A nanobody against a hemerythrin domain-containing protein

The surface this binder came to cover is an almost entirely helical face of a hemerythrin domain-containing protein from Streptosporangiaceae bacterium NEAU-GS5, where acidic side chains lie among alanines and leucines. The binder is a nanobody of 121 residues. All the structures and binding outcomes here came from a model, and none was measured.

Target sequence: MIDFTMMYAVHAAFRRDLRLLAHHLDEARWDMFTRQLLVHHQAEDASLWPVVRERLGGDARGLAILADMEAEHALIDPLLEARDVVKLAEALNAHLDHEEREALPLIDSVLTEQEWARFAAGTRERQGGVNEDVKAFLAWLLEDAPGDLRERVFAFLPPQARQILAS

Starting nanobody: QVQLVESGGRLVQTGGSLRLSCAASGDTSRIIASGWFRQAPGKEREFVAAINSGGSTTYYADSVAGRFTISRDNAKNTVALQMNSLKPEDTAIYYCAAIGGYSSGYREMYWGQGTQVTVSS

A model of the two together, with the target as the first chain:
């Protein structure tokens, strides 16, 4: 069983930011949200879906789910460029729901925990490898997070990341 | 390379209907989604509608939902936009877009030259 704690935490942060941006389009929040969303989608399209696709073989239903994920990402990018927060929220919330409902179970059915860990490591590298980037990501991720989510994320993190978060 | 050619833009009256078509040629296997965007004078280009390459999933901007319908014919490599109940605010140049994967950190996008739609009051 793959531990999707970080995936759900990132999705919760996106949903949080969509709500806040719809209320007031703060430029700093927009910039961080956009950076994190693009890193997230680019990592999936470049590093996750190709491995999952390879493991699926000729499973037509699984391949259609992956095609939907890539197409949904492709449609979100123009909405980010246009800064259309209302339409972006509708499209991105629907995409996150679809991914959680269908793509995450698919991933769990065909990837090993080691393959998942490689994807997660690659995603961290896309965010920048220095402590400042990690600290900024974790601060963004955990902003206003419920206590139980904070505890699960903290327990999931490797010791180096825990030290960065505590400093 | 992917090449896109739009057709069907013209002058219509408010409440009228119009069908735009976009023919894709070249390496069409790279296309994972197709869409229509529009740009009115003095405004930024905005999303109108999109469809995945399989045809099963469609998305619409709120301003056109219920009035416009996107469809595709994969055998002919065409994407169409049926526009009903047209309003003056629908006046714009309409661009067909083909959307690919990421290449070197960039979204592969292919654009047609655009077709003018004018809706008179």

Numbering is sequential along each chain and follows no antibody scheme. Mutations are always in the binder, and each step was made on the running best and compared with it. The starting design could not be placed on the target with confidence.

The first step changed Ala33 to Ser in CDR1 and Asn52 to Thr in CDR2, neither having known contacts. Applied to the starting design, the pair was predicted to be binding-neutral. Ser33 hydrogen-bonded to the backbone of target Ala71 and touched Leu75, while Thr52 rested on target Ala71. These contacts brought no evident gain, and the mutations were dropped.

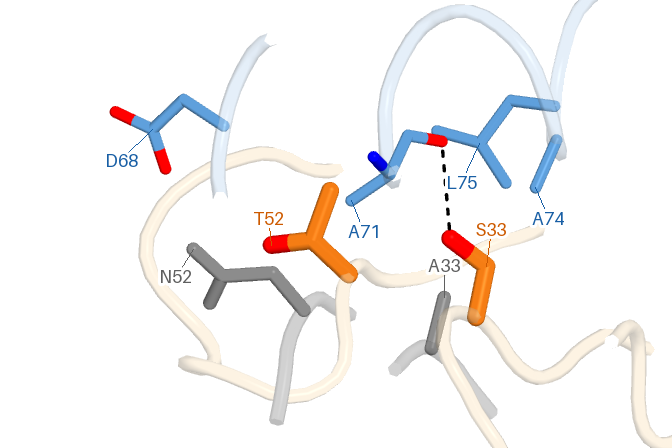
Ala33 to Ser and Asn52 to Thr near target Ala71 and Leu75, with old side chains gray, new ones orange and target residues blue. Only one of the repeated predictions is pictured each time, with dashes for its possible hydrogen bonds; the description keeps to bonds found in a majority of the models.

Next came Ile32 to Leu in CDR1 and Ser104 to Gly in CDR3, again without known contacts. With these mutations, predicted affinity rose sharply, and this became the running best. Leu32 lay against target Glu70 and Ala74, while Gly104 had no lasting partner. Leucine may fit the helix better, or glycine may free the loop; the step could not separate them.

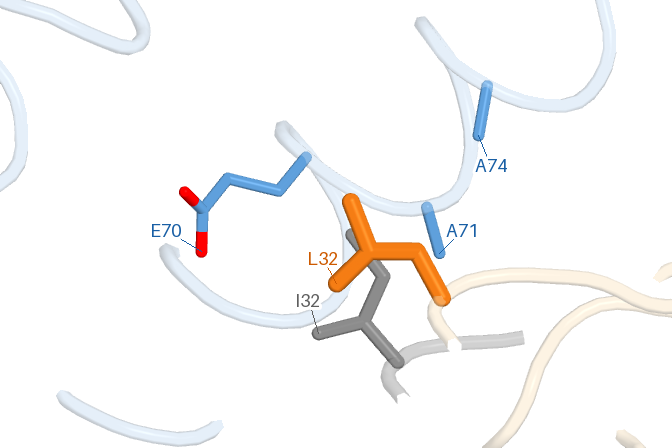
Ile32 to Leu beside target Glu70, Ala71 and Ala74.

Step three paired Ala33 to Trp with Ile99 to Leu in CDR3. Ala33 had touched target Leu75, and Ile99 had covered target Ala74 and Pro78. In this variant the modelled hold was far weaker, and no reliable pose remained. Tryptophan may have been too large, or leucine's different branching may have spoiled a close fit.

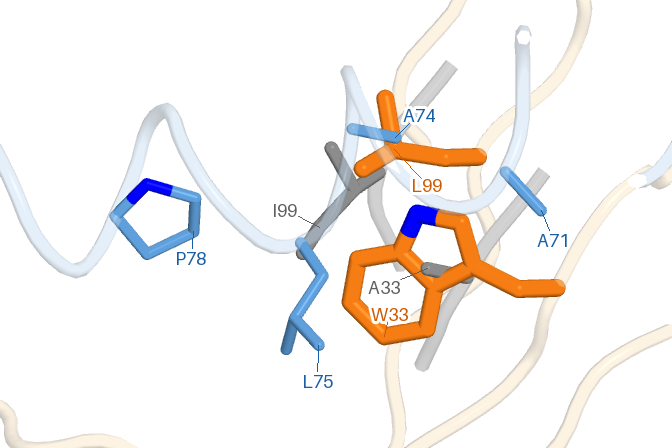
Ala33 to Trp and Ile99 to Leu with target Ala74, Leu75 and Pro78.

Gly101 to Lys altered a CDR3 residue with no consistent target contact. Applied to the running best, it strongly disfavored predicted binding, leaving the pose uncertain. Contacts do not explain this, though the loop may need a backbone conformation that glycine adopts most easily.

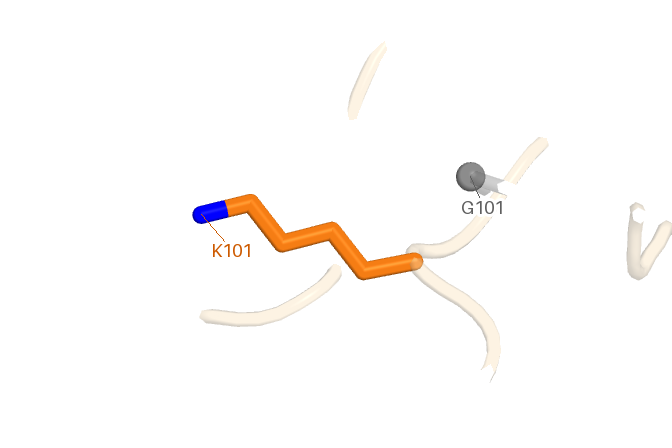
Gly101 to Lys laid onto the earlier pose, with no target residue close enough to draw.

Step five made Gly105 to Arg and Arg107 to Gly, both in CDR3. The Gly105 backbone had hydrogen-bonded to target Gln42. Arg107 had formed a salt bridge with target Asp77, hydrogen-bonded to the His73 backbone and leaned on Ala74. Computed affinity fell steeply, and the binder could no longer be placed. An arginine two positions away apparently could not substitute, although losing Gly105 may also have hurt.

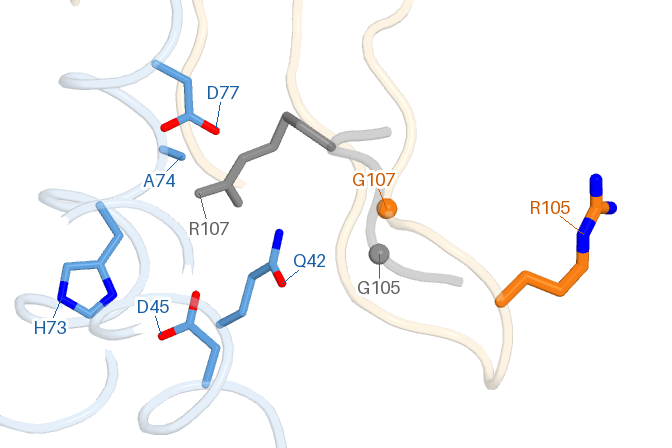
Gly105 to Arg and Arg107 to Gly laid onto the earlier pose, near target Gln42, His73 and Asp77.

In CDR2, Thr57 to Val was combined with Tyr59 to Phe. Both old residues had touched target Leu75, and Tyr59 also reached target Ala91. The variant's predicted hold was weaker. Phe59 kept those partners and added target Glu90, but Val57 lost its contact. Each mutation removed a hydroxyl, so extra hydrophobicity seemed no help at this partly polar patch.

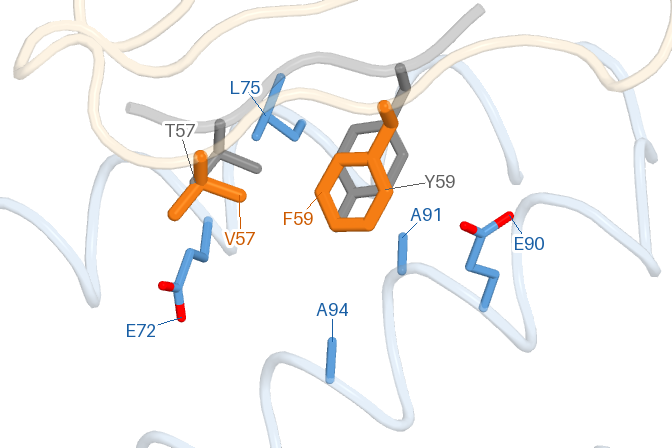
Thr57 to Val and Tyr59 to Phe around target Leu75, Glu90 and Ala91.

Step seven joined Ala50 to Tyr, in CDR2, with Arg107 to Val. Ala50 had grazed target Leu75, and Arg107 had been paired with target Asp77. Together they strongly disfavored modelled binding, and no dependable pose emerged. Valine cannot form the salt bridge, and tyrosine may have crowded the interface.

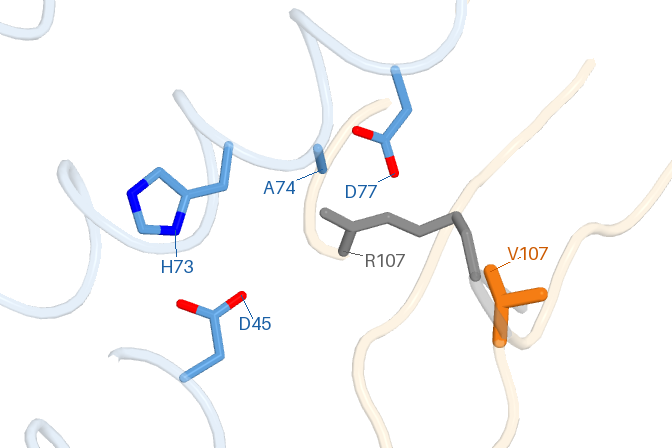
Arg107 to Val laid onto the earlier pose, near target His73, Ala74 and Asp77.

Gly105 to Thr and Arg107 to Tyr revisited the residues facing target Gln42 and Asp77. Expected affinity dropped a long way, and the pose was lost. Tyrosine offers length and a hydroxyl but no positive charge, and a branched threonine may have strained the loop.

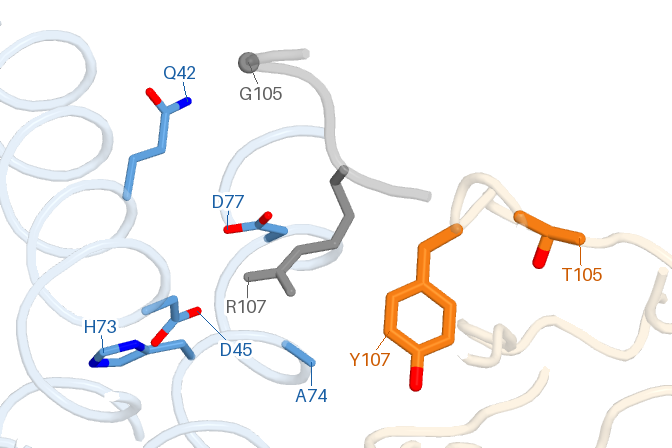
Gly105 to Thr and Arg107 to Tyr laid onto the earlier pose, near target Gln42, Asp45 and Asp77.

Step nine tried Tyr59 to Asp and Gly105 to Val, replacing the ring on target Leu75 and Ala91 and the glycine bonded to target Gln42. The predicted hold was much weaker, with no trustworthy placement. Aspartate would bring negative charge near target Glu90 while uncovering nonpolar surface, though valine could equally be responsible.

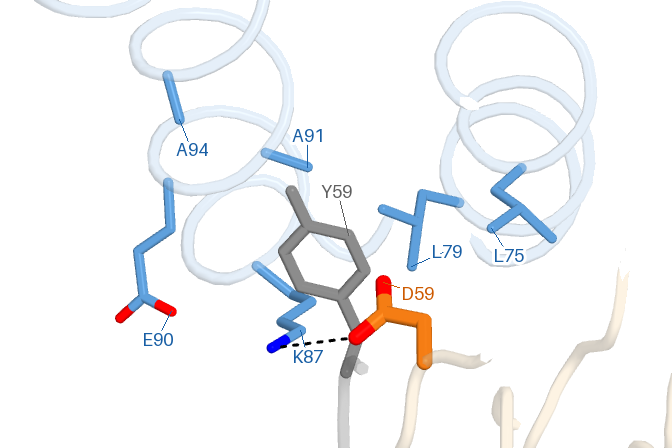
Tyr59 to Asp near target Leu75, Glu90 and Ala91.

Back in CDR1, Leu32 to Phe accompanied Ala33 to Ser. Leu32 had rested on target Glu70 and Ala74, and Ala33 on target Leu75. The pair heavily disfavored computed binding and left the pose unresolved. The ring may have been too bulky. Serine had seemed harmless in the first step, but in a design with no settled pose to lose.

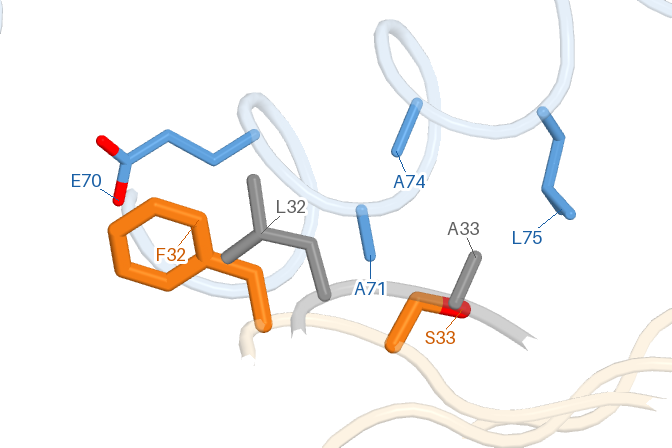
Leu32 to Phe and Ala33 to Ser beside target Glu70, Ala74 and Leu75.

Gly100 to Lys changed a CDR3 residue that only brushed target Ala74. Predicted affinity rose greatly, and the variant became the running best. Lys100 itself held no steady contact. Elsewhere, binder Arg30 gained a salt bridge with target Glu70 and framework Phe37 met target Glu81 and Ala82, while binder Tyr102 left target His41, Gln42 and Asp45. The benefit was probably indirect, through a reshaped loop or added positive charge near an acidic surface.

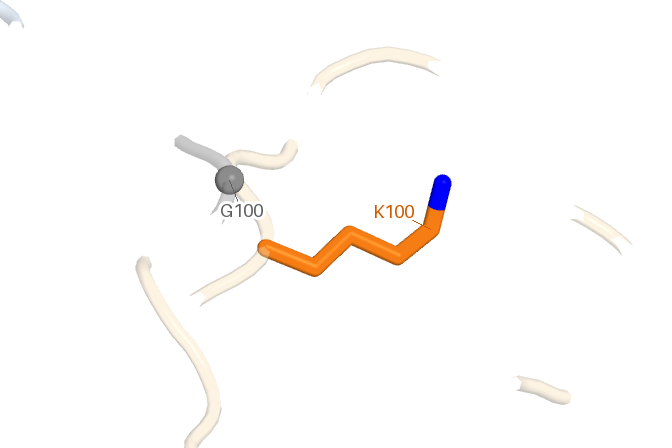
Gly100 to Lys, with no target residue close enough to draw.

Step twelve made Thr57 to Ala and Gly104 to Tyr. Thr57 had lain on target Leu75, and Gly104 had skimmed target Gln42, Ala46 and Arg126. The modelled hold was weaker. Ala57 scarcely reached target Leu75, and Tyr104 only grazed target Gln42 and Ala46, so some packing seems to have been given up for little return.

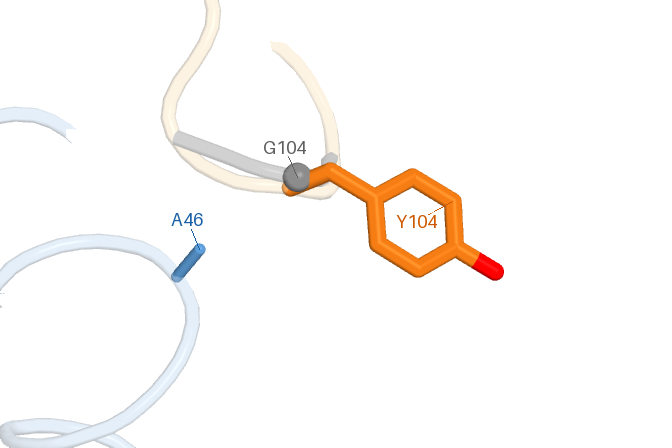
Gly104 to Tyr beside target Ala46.

Tyr106 to Leu replaced a CDR3 ring that sat against target Gln42. It was binding-neutral in the prediction and was not kept. Leu106 made only a glancing contact there, suggesting that this packing contributed little.

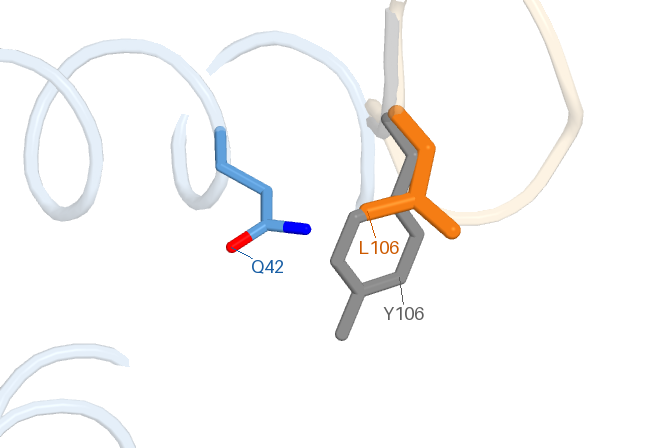
Tyr106 to Leu beside target Gln42.

Leu32 to Phe was then paired with Gly105 to Asp. Leu32 had covered target Glu70 and Ala74, while Gly105 lightly touched target Gln42, Asp45 and Ala46. Computed affinity fell sharply. The binder shifted, and neither new residue held a contact. Binder Phe37, Tyr59 and Tyr60 also lost target Ala82, Glu90 and Lys87, respectively. Bulk at position 32 or repulsion from target Asp45 could have displaced it.

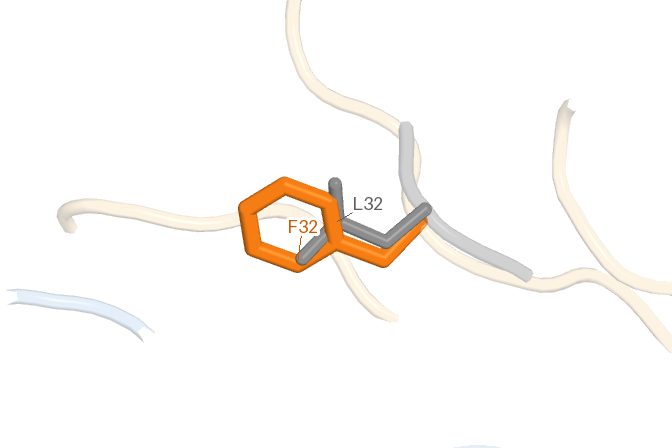
Leu32 to Phe, with the old binder laid onto the new pose and no target residue close enough to draw.

Ser53 to Val in CDR2 and Glu108 to Lys in CDR3 altered two residues without steady contacts. The predicted hold was stronger, and both were carried forward. Val53 just reached target Ala71, Lys108 found no partner, and binder Tyr106 left target Gln42. Reversing the charge may suit this acidic face, but neither mutation was tested alone.

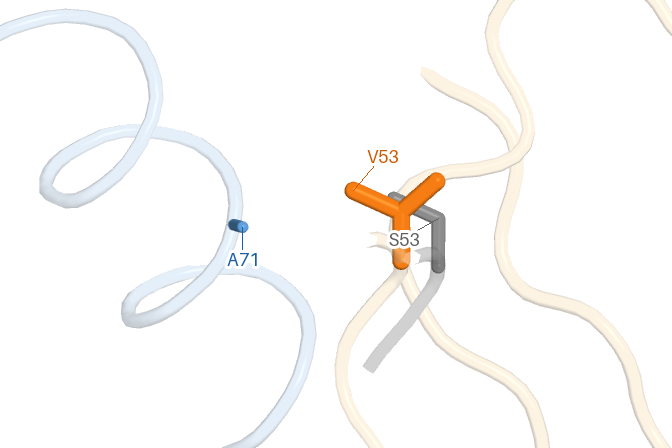
Ser53 to Val near target Ala71.

Arg107 to Tyr was then made by itself. The arginine now bridged target Asp45 and Asp77 and lay along His73 and Ala74. Applied to the running best, the mutation strongly disfavored predicted binding, and no convincing pose survived. This isolated position 107, where the loss of a charge reaching the aspartates would account for every replacement tried.

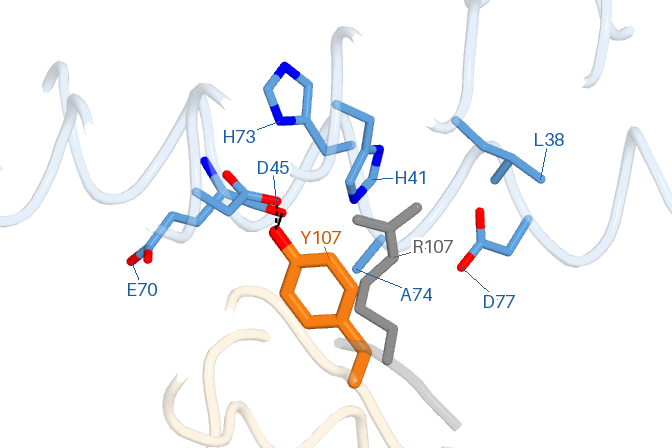
Arg107 to Tyr among target Asp45, His73, Ala74 and Asp77.

The best design overall carried Ile32 to Leu, Ser53 to Val, Gly100 to Lys, Ser104 to Gly and Glu108 to Lys. It was predicted to bind far better than the start, with a confidently modelled interface.

Final nanobody: QVQLVESGGRLVQTGGSLRLSCAASGDTSRILASGWFRQAPGKEREFVAAINVGGSTTYYADSVAGRFTISRDNAKNTVALQMNSLKPEDTAIYYCAAIKGYSGGYRKMYWGQGTQVTVSS

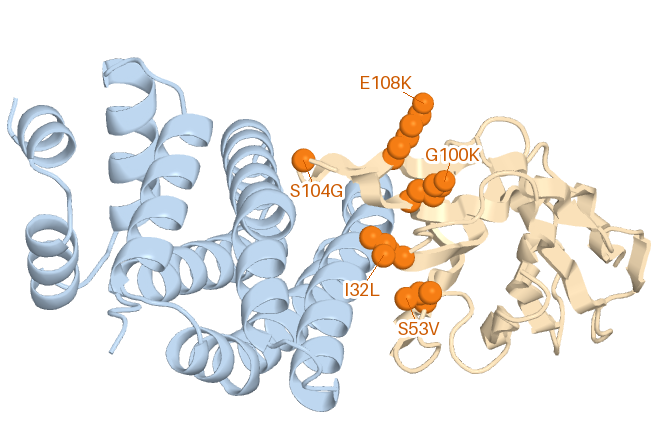
The whole final complex, with the target pale blue, the binder pale orange and side chains that differ from the start as orange spheres.

The predictions favor a binder that covers the nonpolar patch at target Ala74, Leu75 and Pro78 and answers the charges around it. The clearest requirement is arginine at binder position 107, facing target Asp45 and Asp77. Binder Leu32, Ala33 and Ile99 supply compact aliphatic packing, and Asn52, Thr57 and Tyr59 surround target Leu75. The framework also contributes, although it was never varied: Phe37, Phe47 and Trp111 join CDR3 Met109 over target Pro78 to Ala82, while Asp62 and the Tyr60 backbone hold target Lys87. Binder Arg30 pairs with target Glu70.

The predictions also favor lysine at 100 and glycine at 101, so positive charge helps only in certain places. On the less certain evidence of paired mutations, they favor keeping Gly105, Thr57 and Tyr59, and avoiding large rings at 32, 33 and 50 or new acidic residues facing this already acidic surface.